Side-chain requirements for a nanobody against UPF0102 protein DCC59_15095

The surface covered by this nanobody lies on the UPF0102 protein DCC59_15095 from Chloroflexota, where a largely hydrophobic stretch of β-strands is bordered by loops and helices. Nothing described here has been made or assayed, so all structures and binding effects are computed predictions.

Target sequence: MMKHNQRIGAWGEETAAAWLAERGFEIAARNVRTPYGEIDIVAKANGVFYFVEVKTLTAPKTFLPEHQITARKREHMLNAAAHYAAEHEVDRWQVDAISVEGKPGGTPVILRFENIQ

Starting nanobody sequence: EVQLVESGGGLVQPGGSLRLSCAASGGTLSPNVTGWFRQAPGKEREFVAAISLTDGSAAYADSVKGRFTISADNSKNTAYLQMNSLKPEDTAVYYCAKNRWFNPEDWGQGTLVTVSS

Backbone model:
């Protein structure tokens, strides 16, 4: 059985992917490994690739300082995205973040933060 | 740099309504997330509501769901918090913030809401 934190994270990623799909995004890949780390979701719409970091929280704490995306994490995400874009000859891309607040089985609160570069 | 100014606070009886405004200058609210937070005397600042300016998705704290509505008017560069069915426990200083990178750092001075007989 997955550990509690792994189950919550997996649920958050599945939830974010479904949320994006409902809004017309194609989910091209998930949990993509690169030399610079893992990309949670690769989505695309209207000729643009979106490299998405998913943050899952079991309480309405998205905006507390300890849950912010650090400068180091942001740099890591940008390097991973650039690596993927080079390998797949992607011209137009951006890095987004999605917060998923809630519990499996409930109705989550979801916010998308665009272009966190 | 975007600057945010809160207004619309005041004294209101239980069951009453108020509409708070968060006006932006020096830039636009769009395309990211704008949120409302509140801090009662002796308590930690807590999340109240947030809205994505890209797709209009909104998130609410459980304590205000069904009573408060967040909205935005891009033509006026302003976000609003409509507060209905106010209760004494809603008494607080209300702050808005534009969230860059999950981080609500650009706090204004706030607007005081007092719900009392």
């Amino acid at each position: 059985m997955m550990k509690h934190n792994q189950r919550i994270g997996a649920w958050g990623e599945e939830t974010a992917a479904a949320w994006l799909a409902e809004r017309g995004f194609e989910i091209a890949a998930r949990n993509v490994r690169t030399p610079y780390g893992e990309i949670d979701i690769v989505a695309k719409a209207n000729g643009v690739f979106y490299f998405v970091e998913v943050k899952t929280l079991t309480a309405p704490k998205t905006f507390l300082p300890e849950h912010q995306i650090t400068a180091r994490k942001r740099e890591h995400m940008l390097n991973a995205a650039a690596h993927y874009a080079a390998e797949h000859e992607v011209d137009r891309w951006q890095v987004d973040a999605i917060s998923v607040e809630g519990k499996p089985g409930g109705t989550p609160v979801i916010l998308r933060f665009e272009n966190i570069q | 740099e975007v600057q945010l100014v809160e207004s619309g606070g005041g004294l209101v009886q239980p069951g009453g309504s108020l509409r708070l405004s968060c006006a932006a200058s020096g830039g636009t609210l769009s395309p990211n997330v704008t949120g409302w937070f509140r801090q009662a005397p002796g308590k930690e600042r807590e999340f109240v509501a947030a809205i994505s300016l890209t797709d209009g998705s909104a998130a609410y704290a459980d304590s205000v769901k069904g009573r408060f509505t967040i909205s935005a008017d891009n033509s006026k560069n302003t976000a609003y918090l409509q507060m209905n069915s106010l209760k004494p426990e809603d008494t607080a200083v209300y702050y808005c913030a534009k969230n860059r990178w999950f981080n609500p750092e650009d706090w204004g001075q706030g607007t005081l809401v007092t719900v009392s007989s």

Residues are numbered sequentially along each chain, without an antibody numbering scheme. Initially, the binder's CDR3 places F102 among target residues K55, I69, A97 and F113, CDR2 lies along the strand from V109 to E114, and framework residues F37 and F47 meet the target's loop residue F63. Each variant derives from the parent sequence, the best design up to that point. Mutations always refer to the binder.

(1) The first variant, D55E/S57D, alters CDR2, where D55 grazes the target's W19 and R23, and S57 its W19 and L111. Predicted binding is better than that of the parent sequence, and both mutations are retained. E55 rests against W19 and forms salt bridges with the target's R23 and R112, although it also approaches the like charge of E114. D57 makes only light contacts. The longer acid probably reaches the arginines more easily, but the two mutations are not tested separately.

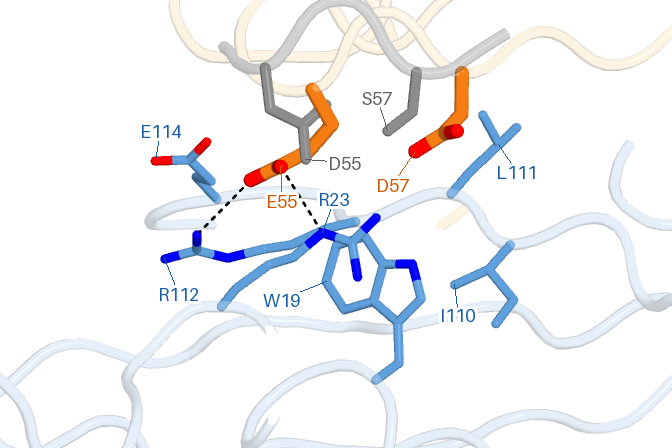
D55E/S57D near target W19, R23, R112 and E114, with old side chains gray, new ones orange and target residues blue. The close-ups each come from a single predicted structure, whose polar contacts are dashed; only those that persist from model to model count as bonds in the text.

(2) P31S replaces a CDR1 proline in marginal contact with the target's E114. The variant is expected to fall short of the parent sequence and is discarded. Serine is just as peripheral, while binder W101 gains a backbone hydrogen bond to target I69. These contacts do not explain the decline.

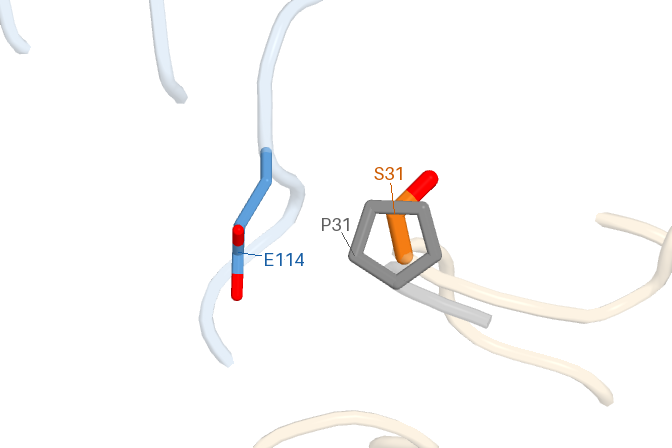
P31S beside target E114.

(3) P104F exchanges a CDR3 proline that only brushes the target's Q68. The predicted consequence is weakened binding, so the proline stays. The new ring lies against target F63, but binder N99 loses that residue and binder D62 loses target P60. In this setting the phenylalanine may merely trade one contact for others.

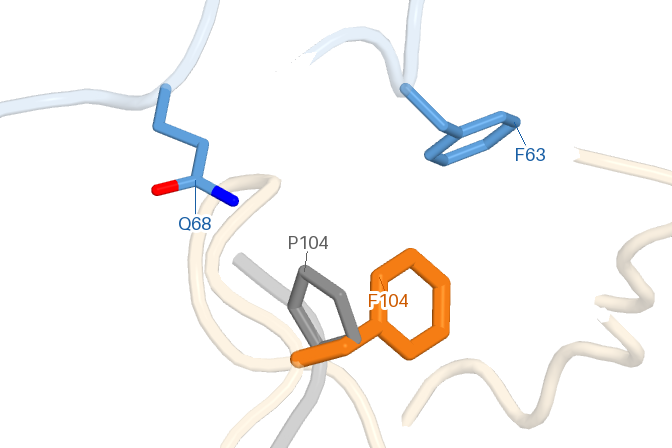
P104F with target F63 and Q68.

(4) P31S/F102Y changes the proline near target E114 together with the CDR3 ring seated among target K55, T62, I69, A97, I98, S99 and F113. The computed effect on binding is strongly unfavorable, and the pair is dropped. No reliable binding mode emerges. The added hydroxyl may lack a partner in this arrangement, although the serine could also contribute.

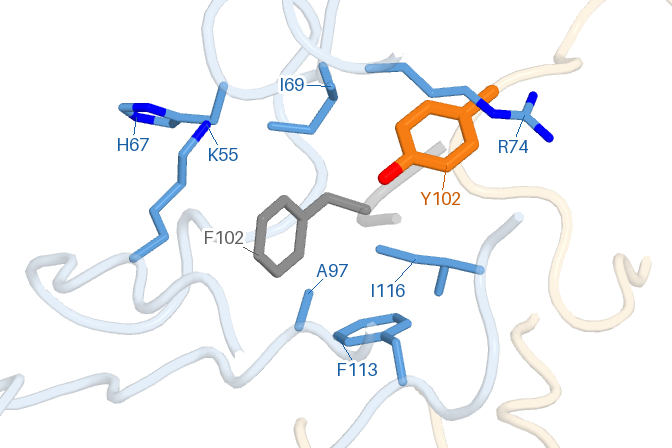
F102Y, overlaid on the parent's pose, among target K55, I69, A97 and F113.

(5) In V33L/S52N, the CDR1 valine that rests on target F113 changes along with a CDR2 serine skirting L111 and R112. With these introduced, we see much looser predicted binding, and neither is kept. The binder's placement becomes uncertain. Both side chains grow, so crowding is conceivable, but it cannot be assigned to either.

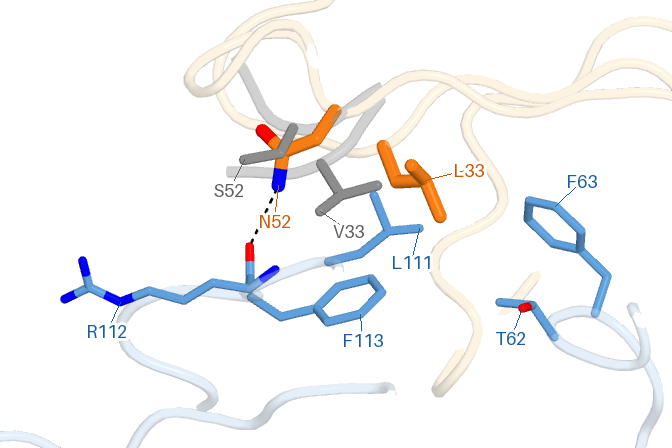
V33L/S52N near target L111, R112 and F113.

(6) F102Y/P104F combines changes to the ring seated by target I69, A97 and F113 and the proline near Q68. Modelled binding is better than that of the parent sequence, and the pair is carried forward. Y102 leaves K55, T62, I98 and S99 for the target's R74, M77, V95, D96 and N115, and hydrogen-bonds to the backbone of V95. F104 covers target F63, L111 and F113. Since each mutation has appeared in a poorer variant, they plausibly cooperate: phenylalanine covers the hydrophobic strand while tyrosine settles where its hydroxyl can be satisfied.

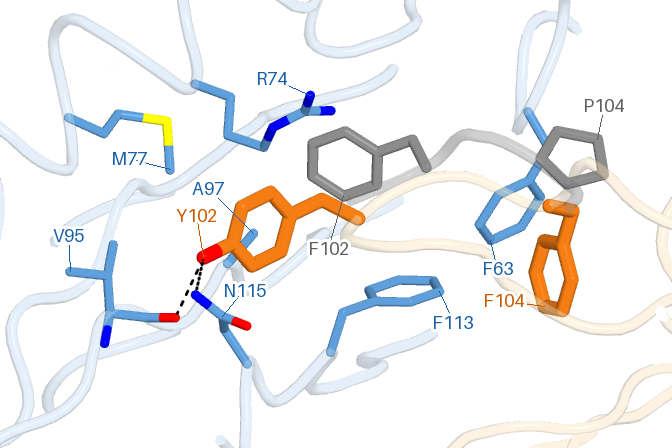
F102Y/P104F with target F63, R74, M77, V95 and F113.

(7) A50Q enlarges a CDR2 alanine now lying against the target's L111. This variant is expected to fall far short of the parent sequence and is set aside. It yields no dependable complex. A long polar side chain probably fits badly where a methyl group meets a leucine.

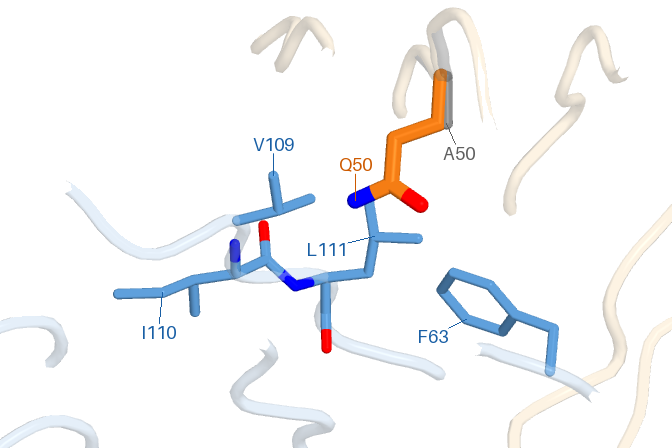
A50Q, overlaid on the parent's pose, near target F63, V109 and L111.

(8) P31I/T54E replaces a proline now touching target I116 and a CDR2 threonine touching target E114. The predicted consequence is greatly weakened binding, and the parent sequence stands. The interface cannot be resolved. Repulsion between E54 and E114 is a reasonable suspicion, though the isoleucine's share is unknown.

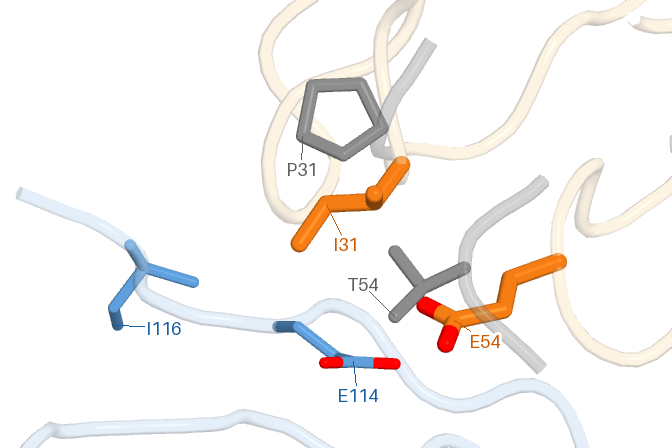
P31I/T54E beside target E114 and I116.

(9) A59E/N103D alters a CDR2 alanine at the edge of target V109, I110 and L111, and a CDR3 asparagine that contacts Q68 and hydrogen-bonds to the backbone of I69. The modelled effect is strongly unfavorable, so both are rejected. No trustworthy arrangement is found. Either acid could be costly, one beside hydrophobic side chains and the other at a backbone hydrogen bond.

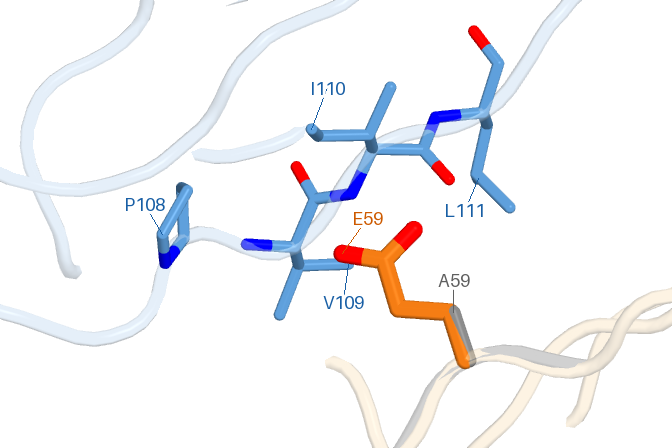
A59E, overlaid on the parent's pose, along target P108 to L111.

(10) P31S returns in the present background, where the proline touches target I116. Introducing it gives tighter predicted binding, and it joins the parent sequence. Serine makes no persistent contact, but its neighbor N32 gains a hydrogen bond to the backbone of target R112. Removing proline may let CDR1 adjust to the strand. Given variant 2, that benefit seems to depend on the remodelled CDR3.

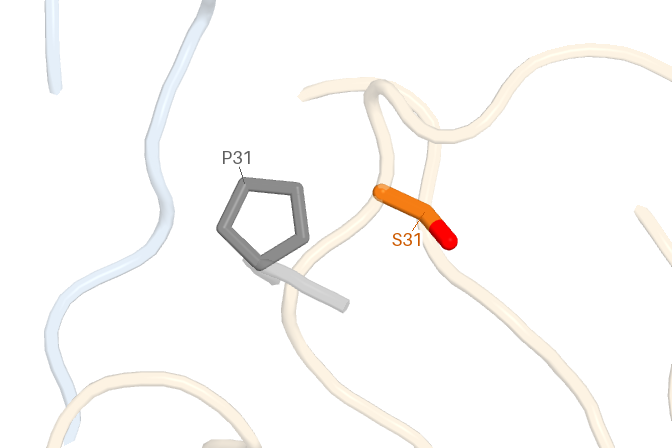
P31S, with the old binder overlaid on the new pose and no target residue near enough to draw.

(11) N103D alone changes the asparagine that contacts target Q68 and bonds to the backbone of I69. Predicted binding is far worse than that of the parent sequence, which is kept. Aspartate holds no steady contact, and the binder also loses the bond from N32 to target R112 and the contact of F104 with target F113. Unlike asparagine, a charged aspartate side chain cannot donate a hydrogen bond, which may release the loop. This mutation could also suffice to explain variant 9.

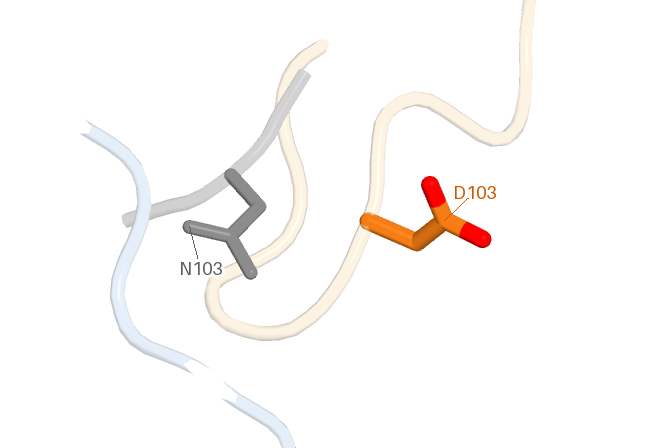
N103D, with the old binder overlaid on the new pose and no target residue near enough to draw.

(12) N32H replaces the CDR1 asparagine that hydrogen-bonds to the backbone of target R112 and E114. The variant is expected to bind less well than the parent sequence and is abandoned. Histidine makes no lasting contact, and binder W101 loses target N115. The bulkier ring presumably cannot reproduce the amide's geometry along the strand.

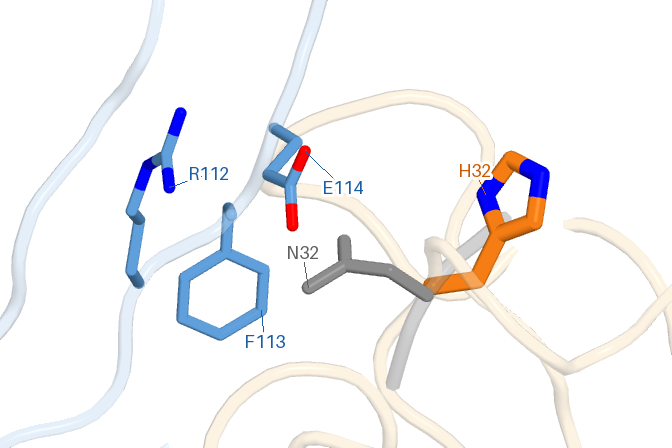
N32H beside target R112, F113 and E114.

(13) V33K/Y102M changes the valine against target F113 and the tyrosine against I69, A97 and F113. The computed consequence is severely weakened binding, and neither mutation survives. The binder finds no well-defined position. Placing a charge on a hydrophobic surface and removing an aromatic anchor are both plausible causes.

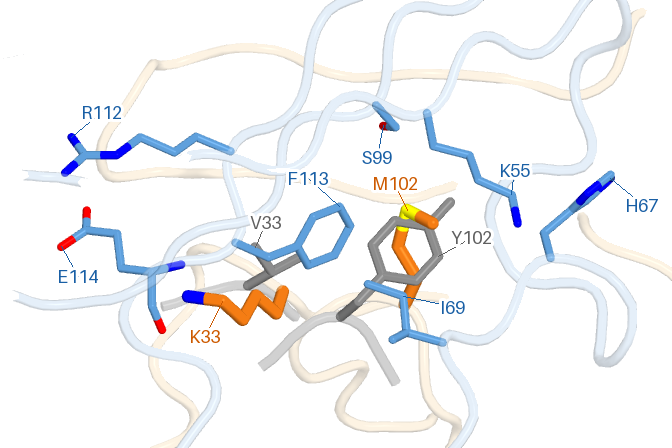
V33K/Y102M near target K55, I69 and F113.

(14) A58Y places a large ring at a CDR2 position with no stable target contact. Its predicted effect is strongly unfavorable, so alanine remains. There is no reliable complex to inspect, and the parent's contacts offer no explanation.

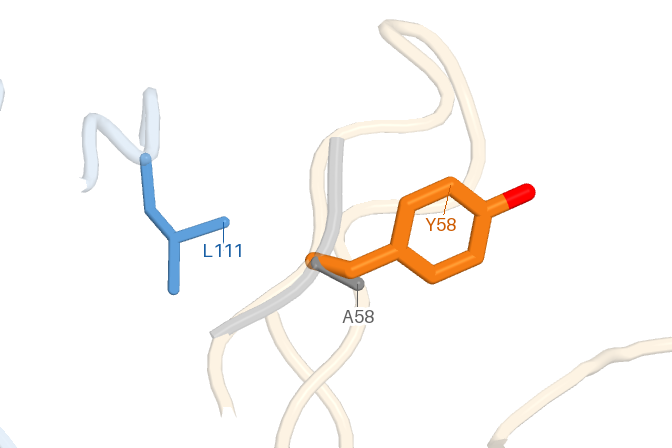
A58Y near target L111.

(15) D57E/Y102F lengthens the aspartate now salt-bridged to target R23 and removes the hydroxyl from the ring against I69, A97 and F113. With both introduced, modelled binding is much looser, and the variant is discarded. No credible binding mode remains, and this pair alone cannot show which mutation is responsible.

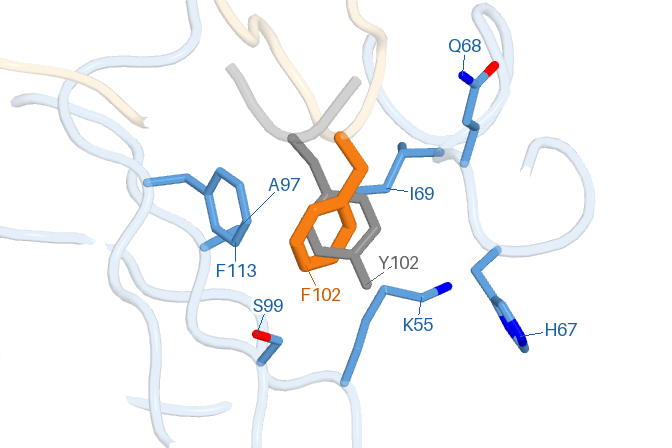
Y102F among target K55, I69, A97 and F113.

(16) Y102F is next made singly, at the same contact with target I69, A97 and F113. Predicted binding is far worse than that of the parent sequence, so tyrosine stays. The binder shifts, the ring returns toward target K55, T62 and S99, and binder N32 loses its backbone bonds to R112 and E114. In this background the hydroxyl appears to hold the placement on which CDR1 depends.

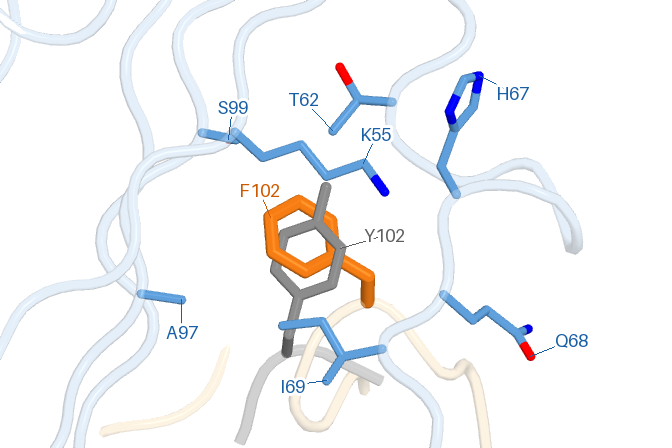
Y102F with target K55, T62, I69, A97 and S99.

(17) S52T/D57E changes a serine now without steady contact and the aspartate paired with target R23. The variant is expected to fall short of the parent sequence and is not adopted. T52 touches target L111 and E57 keeps the salt bridge, so the contacts leave the decline unexplained.

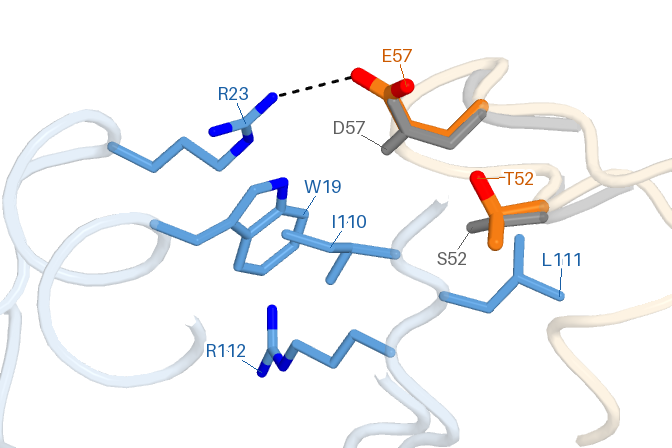
S52T/D57E near target R23 and L111.

(18) V33L alone enlarges the valine resting on target F113. The predicted consequence is strengthened binding, and leucine is retained. It keeps the F113 contact, while binder N32 gains target I116 and binder F47 gains L111, although Y102 loses F113. Leucine probably fills this hydrophobic space better. The outcome of variant 5 may therefore reflect S52N or the earlier CDR3.

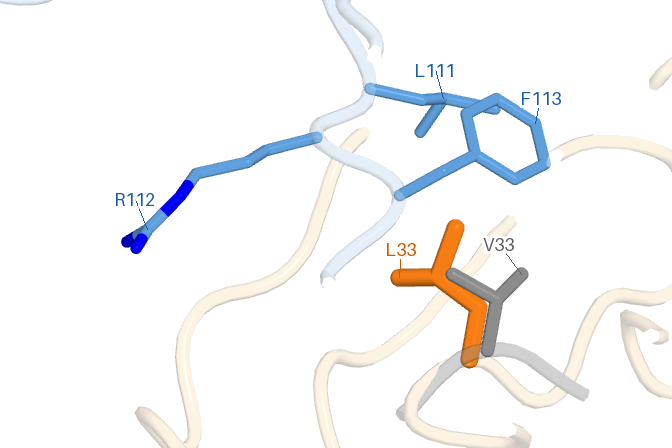
V33L with target L111, R112 and F113.

(19) T54P replaces the threonine now hydrogen-bonded to target E114. The computed effect is strongly unfavorable, and threonine is kept. Proline makes no sustained contact, and binder N32 loses target R112 and I116. Proline cannot donate a hydrogen bond and restricts the backbone, either of which might unsettle CDR2 and neighboring CDR1.

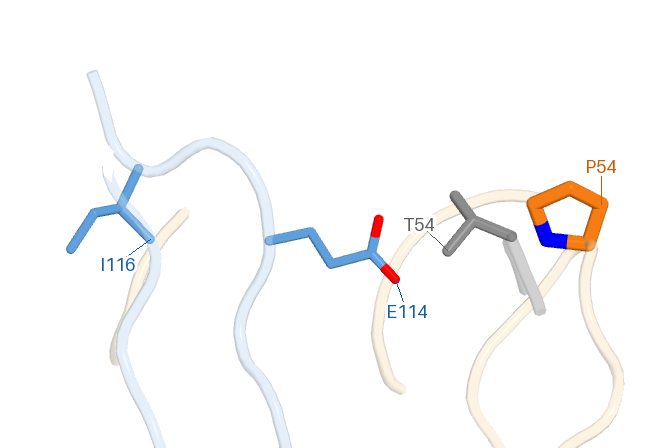
T54P near target E114 and I116.

The best design is variant 18, which carries P31S/V33L/D55E/S57D/F102Y/P104F. It is predicted to bind far better than the starting nanobody, through a confidently modelled interface.

Final nanobody sequence: EVQLVESGGGLVQPGGSLRLSCAASGGTLSSNLTGWFRQAPGKEREFVAAISLTEGDAAYADSVKGRFTISADNSKNTAYLQMNSLKPEDTAVYYCAKNRWYNFEDWGQGTLVTVSS

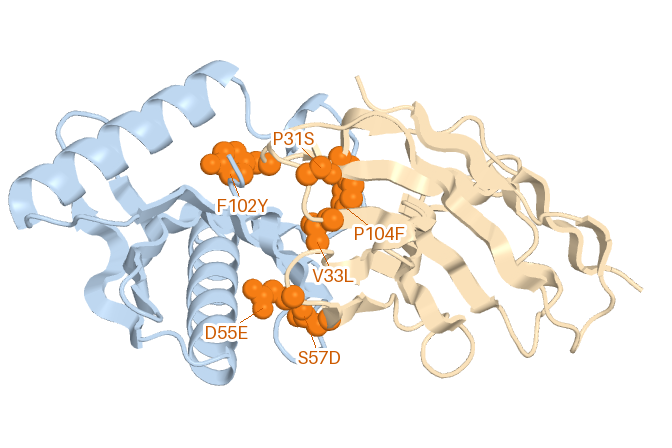
The final complex, with the target pale blue, the binder pale orange and side chains that differ from the start as orange spheres.

The predictions favor a binder that covers the target's hydrophobic strand and secures itself to exposed backbone nearby. Target L111 and F113 suit nonpolar partners, supplied by binder L33, F47, A50 and F104, while target F63 meets framework residues F37, R45 and W107. Binder position 102 favors tyrosine when 104 is phenylalanine, with its ring among target I69, R74, M77 and A97 and a hydrogen bond to the V95 backbone. Asparagine is preferred at binder positions 32 and 103, bonding to the backbone of target R112 and E114 and of I69, respectively.

At the rim, the predictions favor binder T54 as a partner for target E114, D57 opposite target R23, and serine at 31 once CDR3 is remodelled. E55 arrives with D57 but lacks its early salt bridges in the final complex, so its own value is uncertain. Bulky replacements at binder positions 50 and 58, histidine at 32, proline at 54, aspartate at 103 and loss of the Y102 hydroxyl are best avoided. The same may hold for lysine at 33 and glutamate at 54, although each is seen only alongside another mutation.